# Nanobody substitutions against a DUF6960 family protein

Target, a DUF6960 family protein from Eubacteriales: MSYINTWGVYQAFQGIDDDMIDIDDRMNFFGMIPNGKIFECVNAGENLTLRYGDKEFRVNPQLYKVVNEPKYKIGDKVNIISKSKIVKITDINWHIKENTPFYFVQEDGKKSTRRYYESELEKLDEL

Starting nanobody: QVQLVETGGGLVQAGGSLRLSCAASGNPSSINAEGWFRQAPGKQRELVAAIYQSGITAYADSVKGRFTISRDNTKGSVYLQMNSLKPEDTAVYYCAAVVARGYSDSTMYWGRGTQVTVSS

Structure prediction before any mutation:
Amino acid sequence: MSYINTWGVYQAFQGIDDDMIDIDDRMNFFGMIPNGKIFECVNAGENLTLRYGDKEFRVNPQLYKVVNEPKYKIGDKVNIISKSKIVKITDINWHIKENTPFYFVQEDGKKSTRRYYESELEKLDEL
Amino acid sequence: QVQLVETGGGLVQAGGSLRLSCAASGNPSSINAEGWFRQAPGKQRELVAAIYQSGITAYADSVKGRFTISRDNTKGSVYLQMNSLKPEDTAVYYCAAVVARGYSDSTMYWGRGTQVTVSS
């Protein structure tokens, strides 16, 4: 079975699992605080290539755990239903207890501190 | 916006030492990781050493035991001490930093590079 076109989380503990991340990607990977983020697996061989927004990381498959594909993707423009406000998805995280994605957004050039769940958002063509 | 400026490069004989410095300006308080990459002619850029906000360090196998990365938090500077230099260490050395922007967003910034040349 191939991991290509799956979505997953990557649980690596810095100082323990460092060699699971390609040495050339390691600084950027841990520097972006990867815990909880949902990655797209875009290539699979001996290592996986995981994508998050415009960033890619080569990682050992051992720590990759597949989750459900998020409905919205980084860069998507969506409507916040309760506010009738168009925003852009900036981050996608996995909620372990609820087994669901949650999102952070950018409003008027400012990034939210509030989580948004799938039910709070809609695509523009579904208004 | 973060600006990174490398100093300390130059020409050195094999077996010698150099100390590279990287000064960060702008908004450096949100730097999660800092490090050094190098690119030799005809080769891909590679990580040399990294130091994270936690204090954890990482090194390429080819430099372990010879190079040491350190950070002076009071000056906001990162250093690469390079000992026992070899001709294969010849490269342009780039300072890099990963800056957090909000909860989950980050950007990697690069310096312009400094040449290190190790003669035999």

The site centered on a helical stretch of the target, from Ile23 to Met32. The binder's Ala50, Tyr52, Val98 and Met108 gathered around target Met27, while its CDR3 loop reached strand residues such as target Asp91 and Phe104. Numbering is sequential along each chain, with no antibody scheme applied.

All structures and binding changes here were computed from modelled interfaces, and none was measured. Each variant was compared with the baseline, the best design up to that point.

## 1. S106G

S106G was computed to be unfavorable. In CDR3, Ser106 had rested against target Met32 and hydrogen-bonded through its backbone to target Lys55. The variant could not be placed reliably, perhaps because glycine removed that packing and loosened the loop.

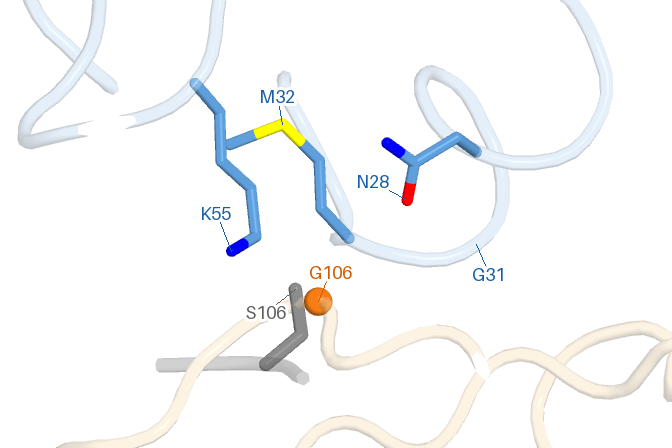
S106G near target Met32 and Lys55, with the old side chain gray, the new one orange and target residues blue. Throughout, dashed lines are the polar contacts of just the one model drawn; some don't hold up in repeat predictions, and the text doesn't count them.

## 2. I56S and Y103P

Pairing I56S with Y103P gave a much weaker expected binder. Ile56 in CDR2 had lain against target Gln14, and Tyr103 in CDR3 against target Phe104 and Thr113. Both substitutions removed nonpolar surface, and proline also restricts the backbone. No dependable complex emerged, and their effects could not be separated.

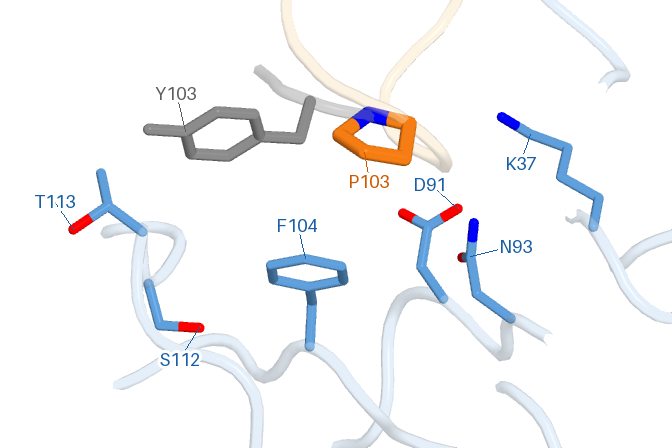
Y103P, laid onto the earlier design's pose, near target Phe104 and Thr113.

## 3. G102T and T107E

G102T with T107E was computed to be favorable. Neither CDR3 position had held a steady contact, and afterward Thr102 only grazed target Ile33 while Glu107 still had no regular partner. However, binder Ala100 now met target Met32, and binder Tyr103 gained target Asn93 and Phe102. The loop may have settled better, though neither substitution could be credited alone. Both entered the baseline.

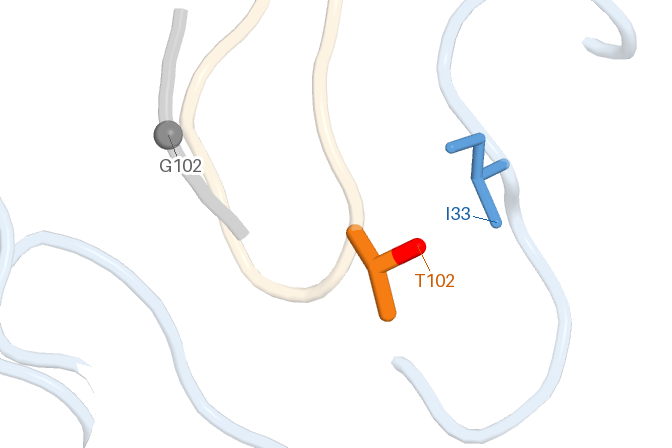
G102T beside target Ile33, with the old binder laid onto the new pose.

## 4. A100R

A100R was strongly unfavorable in the calculation. The methyl group of Ala100 in CDR3 had fitted against target Met32. With arginine, no credible binding arrangement was found, suggesting that this nonpolar spot could not take a long, charged side chain.

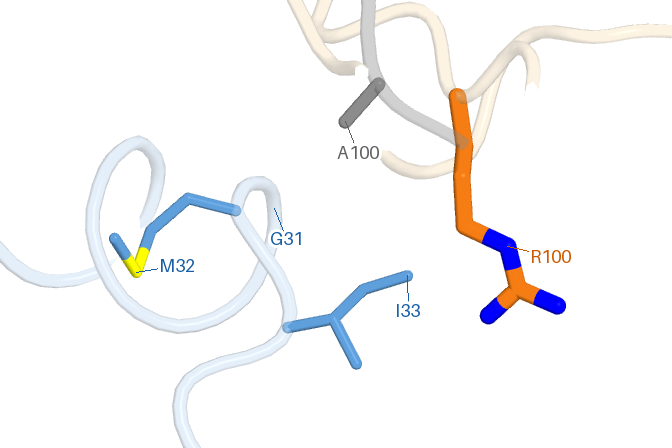
A100R beside target Gly31, Met32 and Ile33.

## 5. G35S

The G35S variant was expected to bind far more weakly. Gly35, at the end of CDR1, had only brushed target Met27, and the variant's placement was uncertain. Even a small side chain may have crowded the methionine or the nanobody's own neighboring residues.

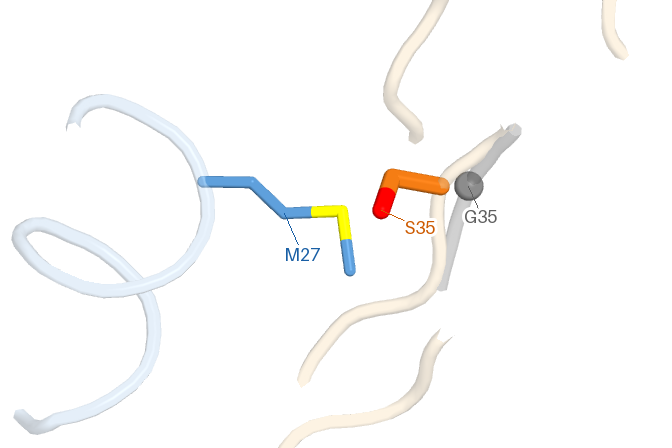
G35S near target Met27, with the variant laid onto the earlier design's pose.

## 6. S104V

S104V was computed to be about neutral and was not kept. In the baseline, Ser104 of CDR3 lightly touched target Lys37, Asp91 and Lys111. Valine leaned on target Phe104 instead, apparently exchanging marginal polar contacts for a nonpolar one of similar worth.

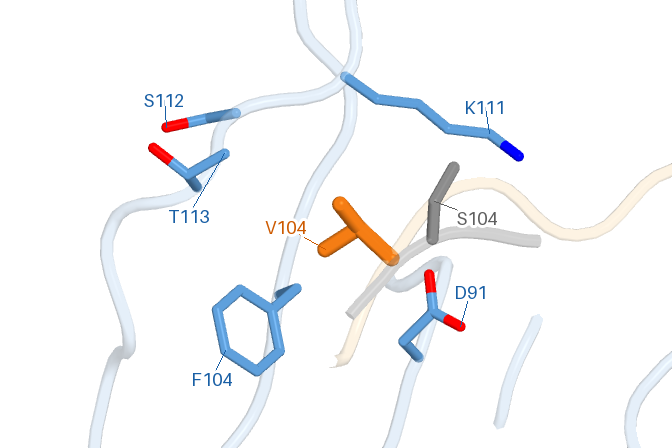
S104V among target Asp91, Phe104 and Lys111.

## 7. A100Y and R101M

Together, A100Y and R101M made a far weaker predicted binder. In CDR3, Ala100 had sat against target Met32, while Arg101 skimmed target Ile33. The complex could no longer be modelled with confidence. Crowding at position 100 would fit both this result and A100R, although R101M may have contributed.

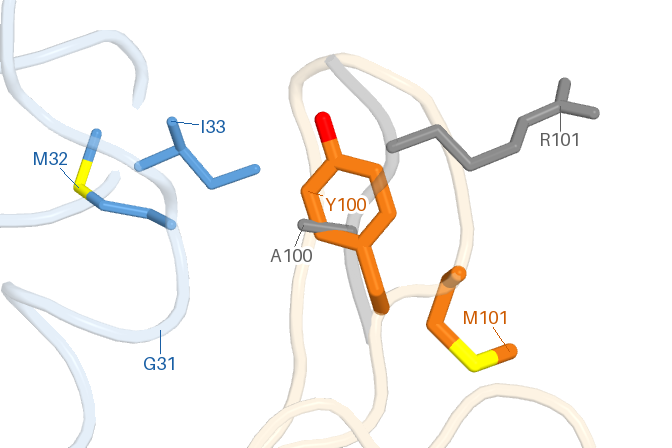
A100Y and R101M near target Gly31, Met32 and Ile33.

## 8. Y59W

The calculation found Y59W unfavorable. Tyrosine and tryptophan at this CDR2 position both made only glancing contact with target Ile23, and binder Met108 gained packing against target Met27. The contacts did not explain the loss.

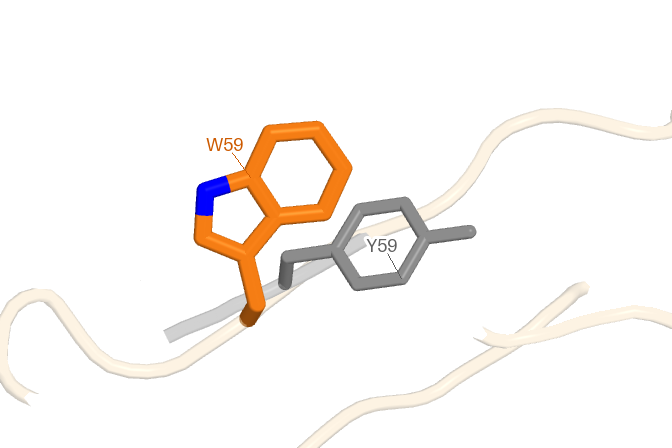
Y59W, with no target residue close enough to be drawn.

## 9. V98F

A much weaker binder was expected from V98F. Val98 in CDR3 had nestled against target Met27 and Gly31, where the lack of a glycine side chain allows a close approach. A phenyl ring was probably too large for that space, and no trustworthy complex resulted.

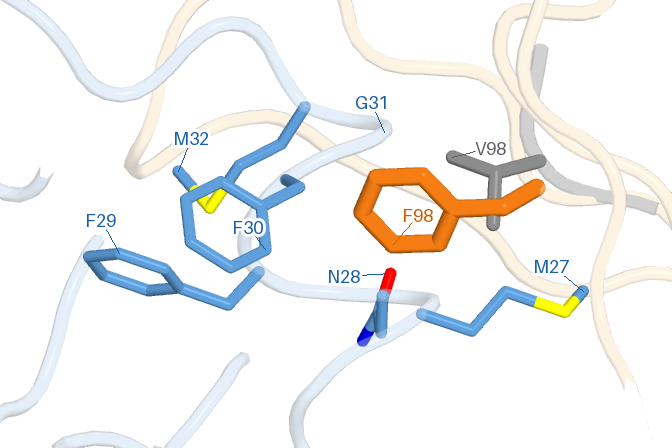
V98F, laid onto the earlier design's pose, beside target Met27, Asn28 and Gly31.

## 10. A50S

A50S was computed to be unfavorable. Serine in CDR2 kept alanine's contact with target Met27. Elsewhere, binder Ser104 gained a hydrogen bond to target Asp91, while binder Tyr103 lost target Phe102. Placing a hydroxyl against nonpolar methionine may have cost solvation without a compensating bond.

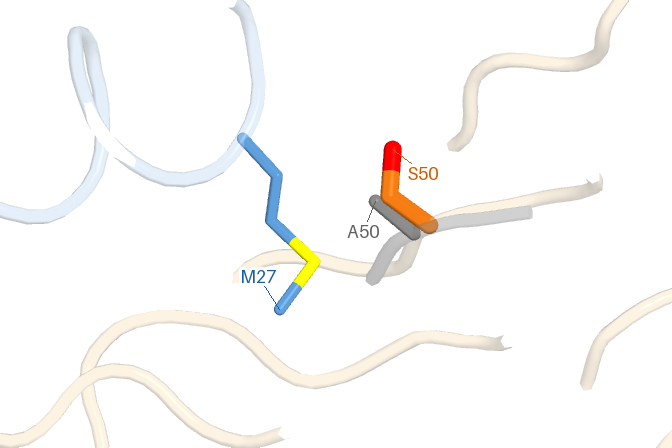
A50S against target Met27.

## 11. A58D

A58D was computed to be strongly favorable. Ala58 in CDR2 had made no lasting contact, whereas aspartate formed a salt bridge with target Arg26 and lay against target Ile23. Binder Tyr52 also hydrogen-bonded to the backbone of target Met27, and the backbone of binder Ser104 to target Lys37. These gains apparently outweighed any repulsion from nearby target Asp18, and Asp58 joined the baseline.

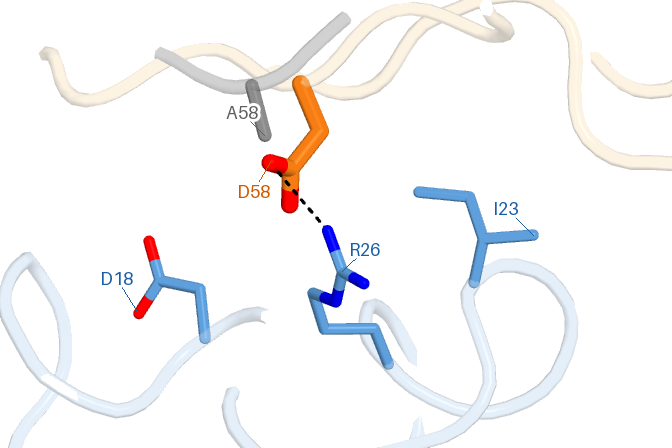
A58D among target Asp18, Ile23 and Arg26.

## 12. Y52F

Y52F left expected binding essentially unchanged and was not adopted. Phenylalanine preserved the CDR2 ring's packing on target Gln14, Met27 and Phe30, but lost the hydrogen bonds to the backbone of target Arg26 and Met27. Binder Met108 picked up target Met27. The hydroxyl therefore seemed to add little net benefit.

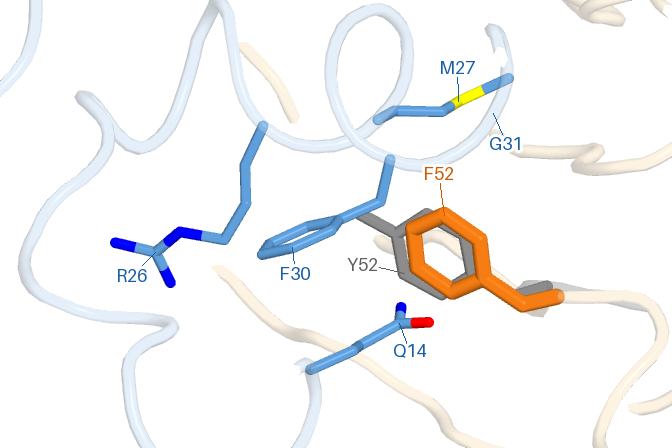
Y52F beside target Gln14, Arg26, Met27 and Phe30.

## 13. V98L

V98L proved highly unfavorable in the model. Leucine retained target Met27 and Gly31 and added target Asn28, and binder Met108 reached target Met27. Yet binder Asn32 lost target Ile33, and binder Ala100 lost target Met32 and Ile33. The longer side chain probably pushed neighboring contacts apart, consistent with the size limit V98F suggested.

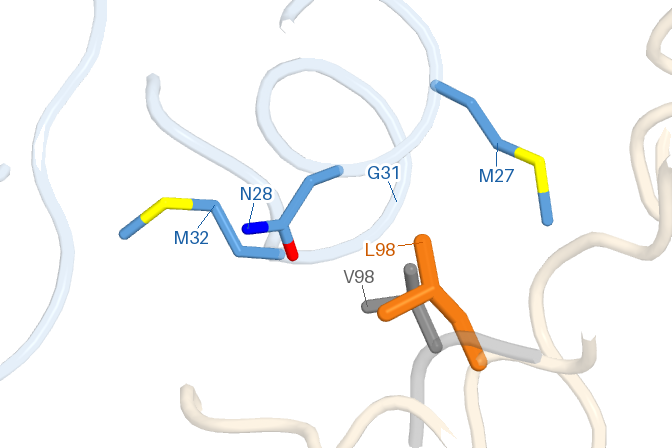
V98L beside target Met27, Asn28, Gly31 and Met32.

## 14. Y52W and E107K

The variant carrying Y52W and E107K was expected to be a much weaker binder. Of tyrosine's partners, Trp52 kept only target Phe30, and position 107 remained without a steady contact. The nanobody shifted, separating its Asn32 from target Ile33 and its Ser104 from target Lys37. The bulky indole was a plausible cause, but the charge reversal could not be excluded.

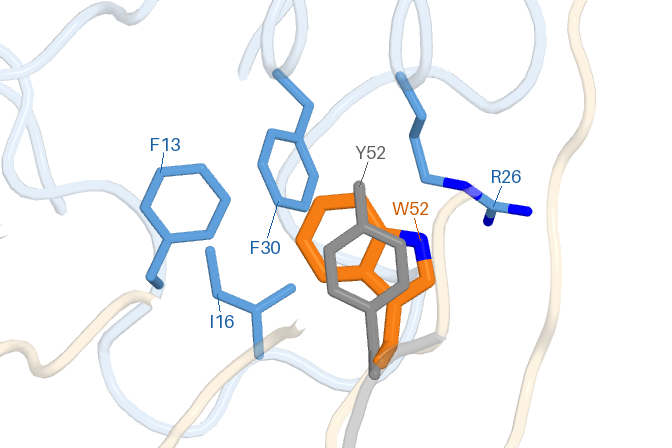
Y52W near target Arg26 and Phe30, with the old binder laid onto the new pose.

## 15. Y52R and Y103N

Y52R with Y103N was computed to make little difference, and the baseline stood. Arg52 stayed against target Phe30, hydrogen-bonded to target Gln14 and formed a salt bridge with target Asp18. Asn103 gave up tyrosine's packing on the target strands, only brushing Ile33 and Thr113 there, and binder Asn32 and Ala100 also lost packing. New polar interactions, including binder Ser104 with target Asp91, may have offset these losses.

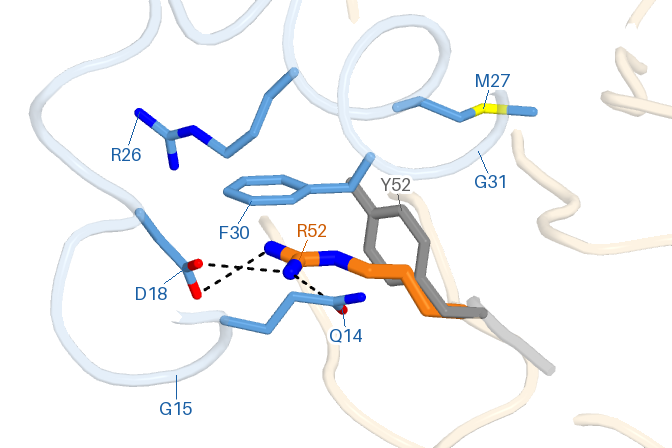
Y52R among target Gln14, Asp18 and Phe30.

## 16. Y52F and I56S

Combining Y52F with I56S produced a weaker expected binder. Phe52 kept the ring contacts, Ser56 replaced packing on target Gln14 with a hydrogen bond, and binder Tyr103 gained a bond to target Arg115. Since Y52F alone had been neutral, the loss pointed to I56S, at least in this pairing. Nonpolar cover of the glutamine seemed worth more than bonding to it.

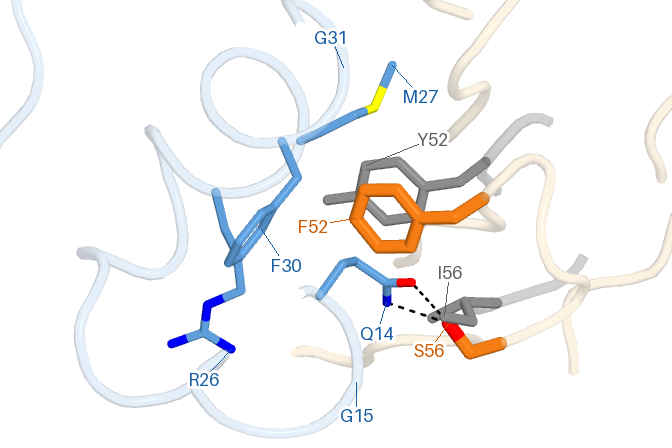
Y52F and I56S near target Gln14, Met27 and Phe30.

## 17. Y103G

Y103G was computed to be unfavorable. Tyrosine had spread across target Asn93, Phe102 and Phe104, while glycine scarcely reached target Asp91. Binder Ala100 also lost target Met32, and binder Ser104 its bond to target Lys37. The ring may have both covered the aromatic patch and steadied CDR3.

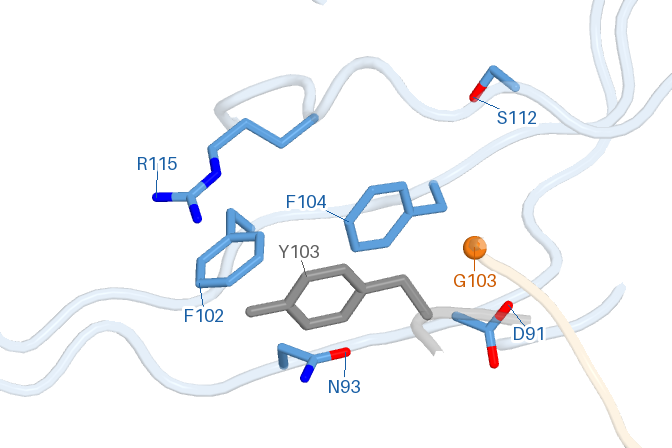
Y103G near target Asp91, Asn93, Phe102 and Phe104.

## 18. N32V and Y52L

For N32V with Y52L, the computed effect was strongly unfavorable. Asn32 in CDR1 had hydrogen-bonded to the backbone of target Gly31 and touched target Ile33. Valine's side chain cannot make that bond, and leucine lacks the flat ring that Tyr52 had set against target Phe30. The binding geometry became uncertain, and either substitution could have been responsible.

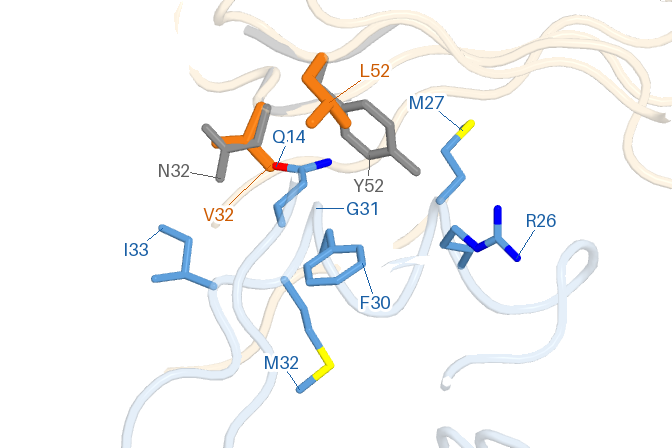
N32V and Y52L, laid onto the earlier design's pose, near target Met27, Phe30, Gly31 and Ile33.

## The resulting design and what the site favors

The best design came from variant 11 and carried A58D, G102T and T107E. Its interface was modelled with confidence, and it was expected to be a much stronger binder than the start.

Final sequence: QVQLVETGGGLVQAGGSLRLSCAASGNPSSINAEGWFRQAPGKQRELVAAIYQSGITDYADSVKGRFTISRDNTKGSVYLQMNSLKPEDTAVYYCAAVVARTYSDSEMYWGRGTQVTVSS

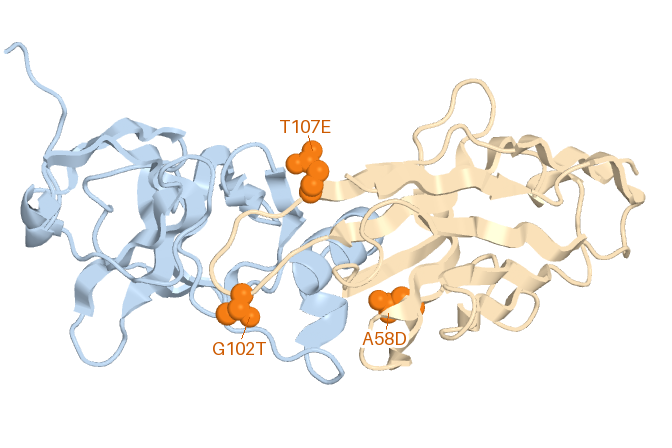
The final complex, with the target pale blue, the binder pale orange and side chains that differ from the start as orange spheres.

The predictions favored a close fit around target Met27 to Ile33, with glycine at binder position 35, alanine at 50 and 100, and valine at 98. Every larger replacement tried at these positions was computed to be unfavorable. The clearest predicted gain came from an acidic residue at 58 facing target Arg26.

Binder position 52 suited tyrosine or phenylalanine against target Phe30, and arginine was tolerated alongside Y103N. The models also favored Ile56 on target Gln14, Tyr103 over target Phe102 and Phe104, Ser106 by target Met32, and Thr102 with Glu107 as a pair. Position 104 accepted serine or valine. Binder Asn32, Leu47 and Asp105 kept polar links to target Gly31, Asp24 and Lys111, but none was tested alone.

The predictions argued against added bulk in the center, tryptophan at 59, and glycine at 103 or 106. They also counselled caution with tryptophan or leucine at 52, serine at 56 and proline at 103, each seen only in combination.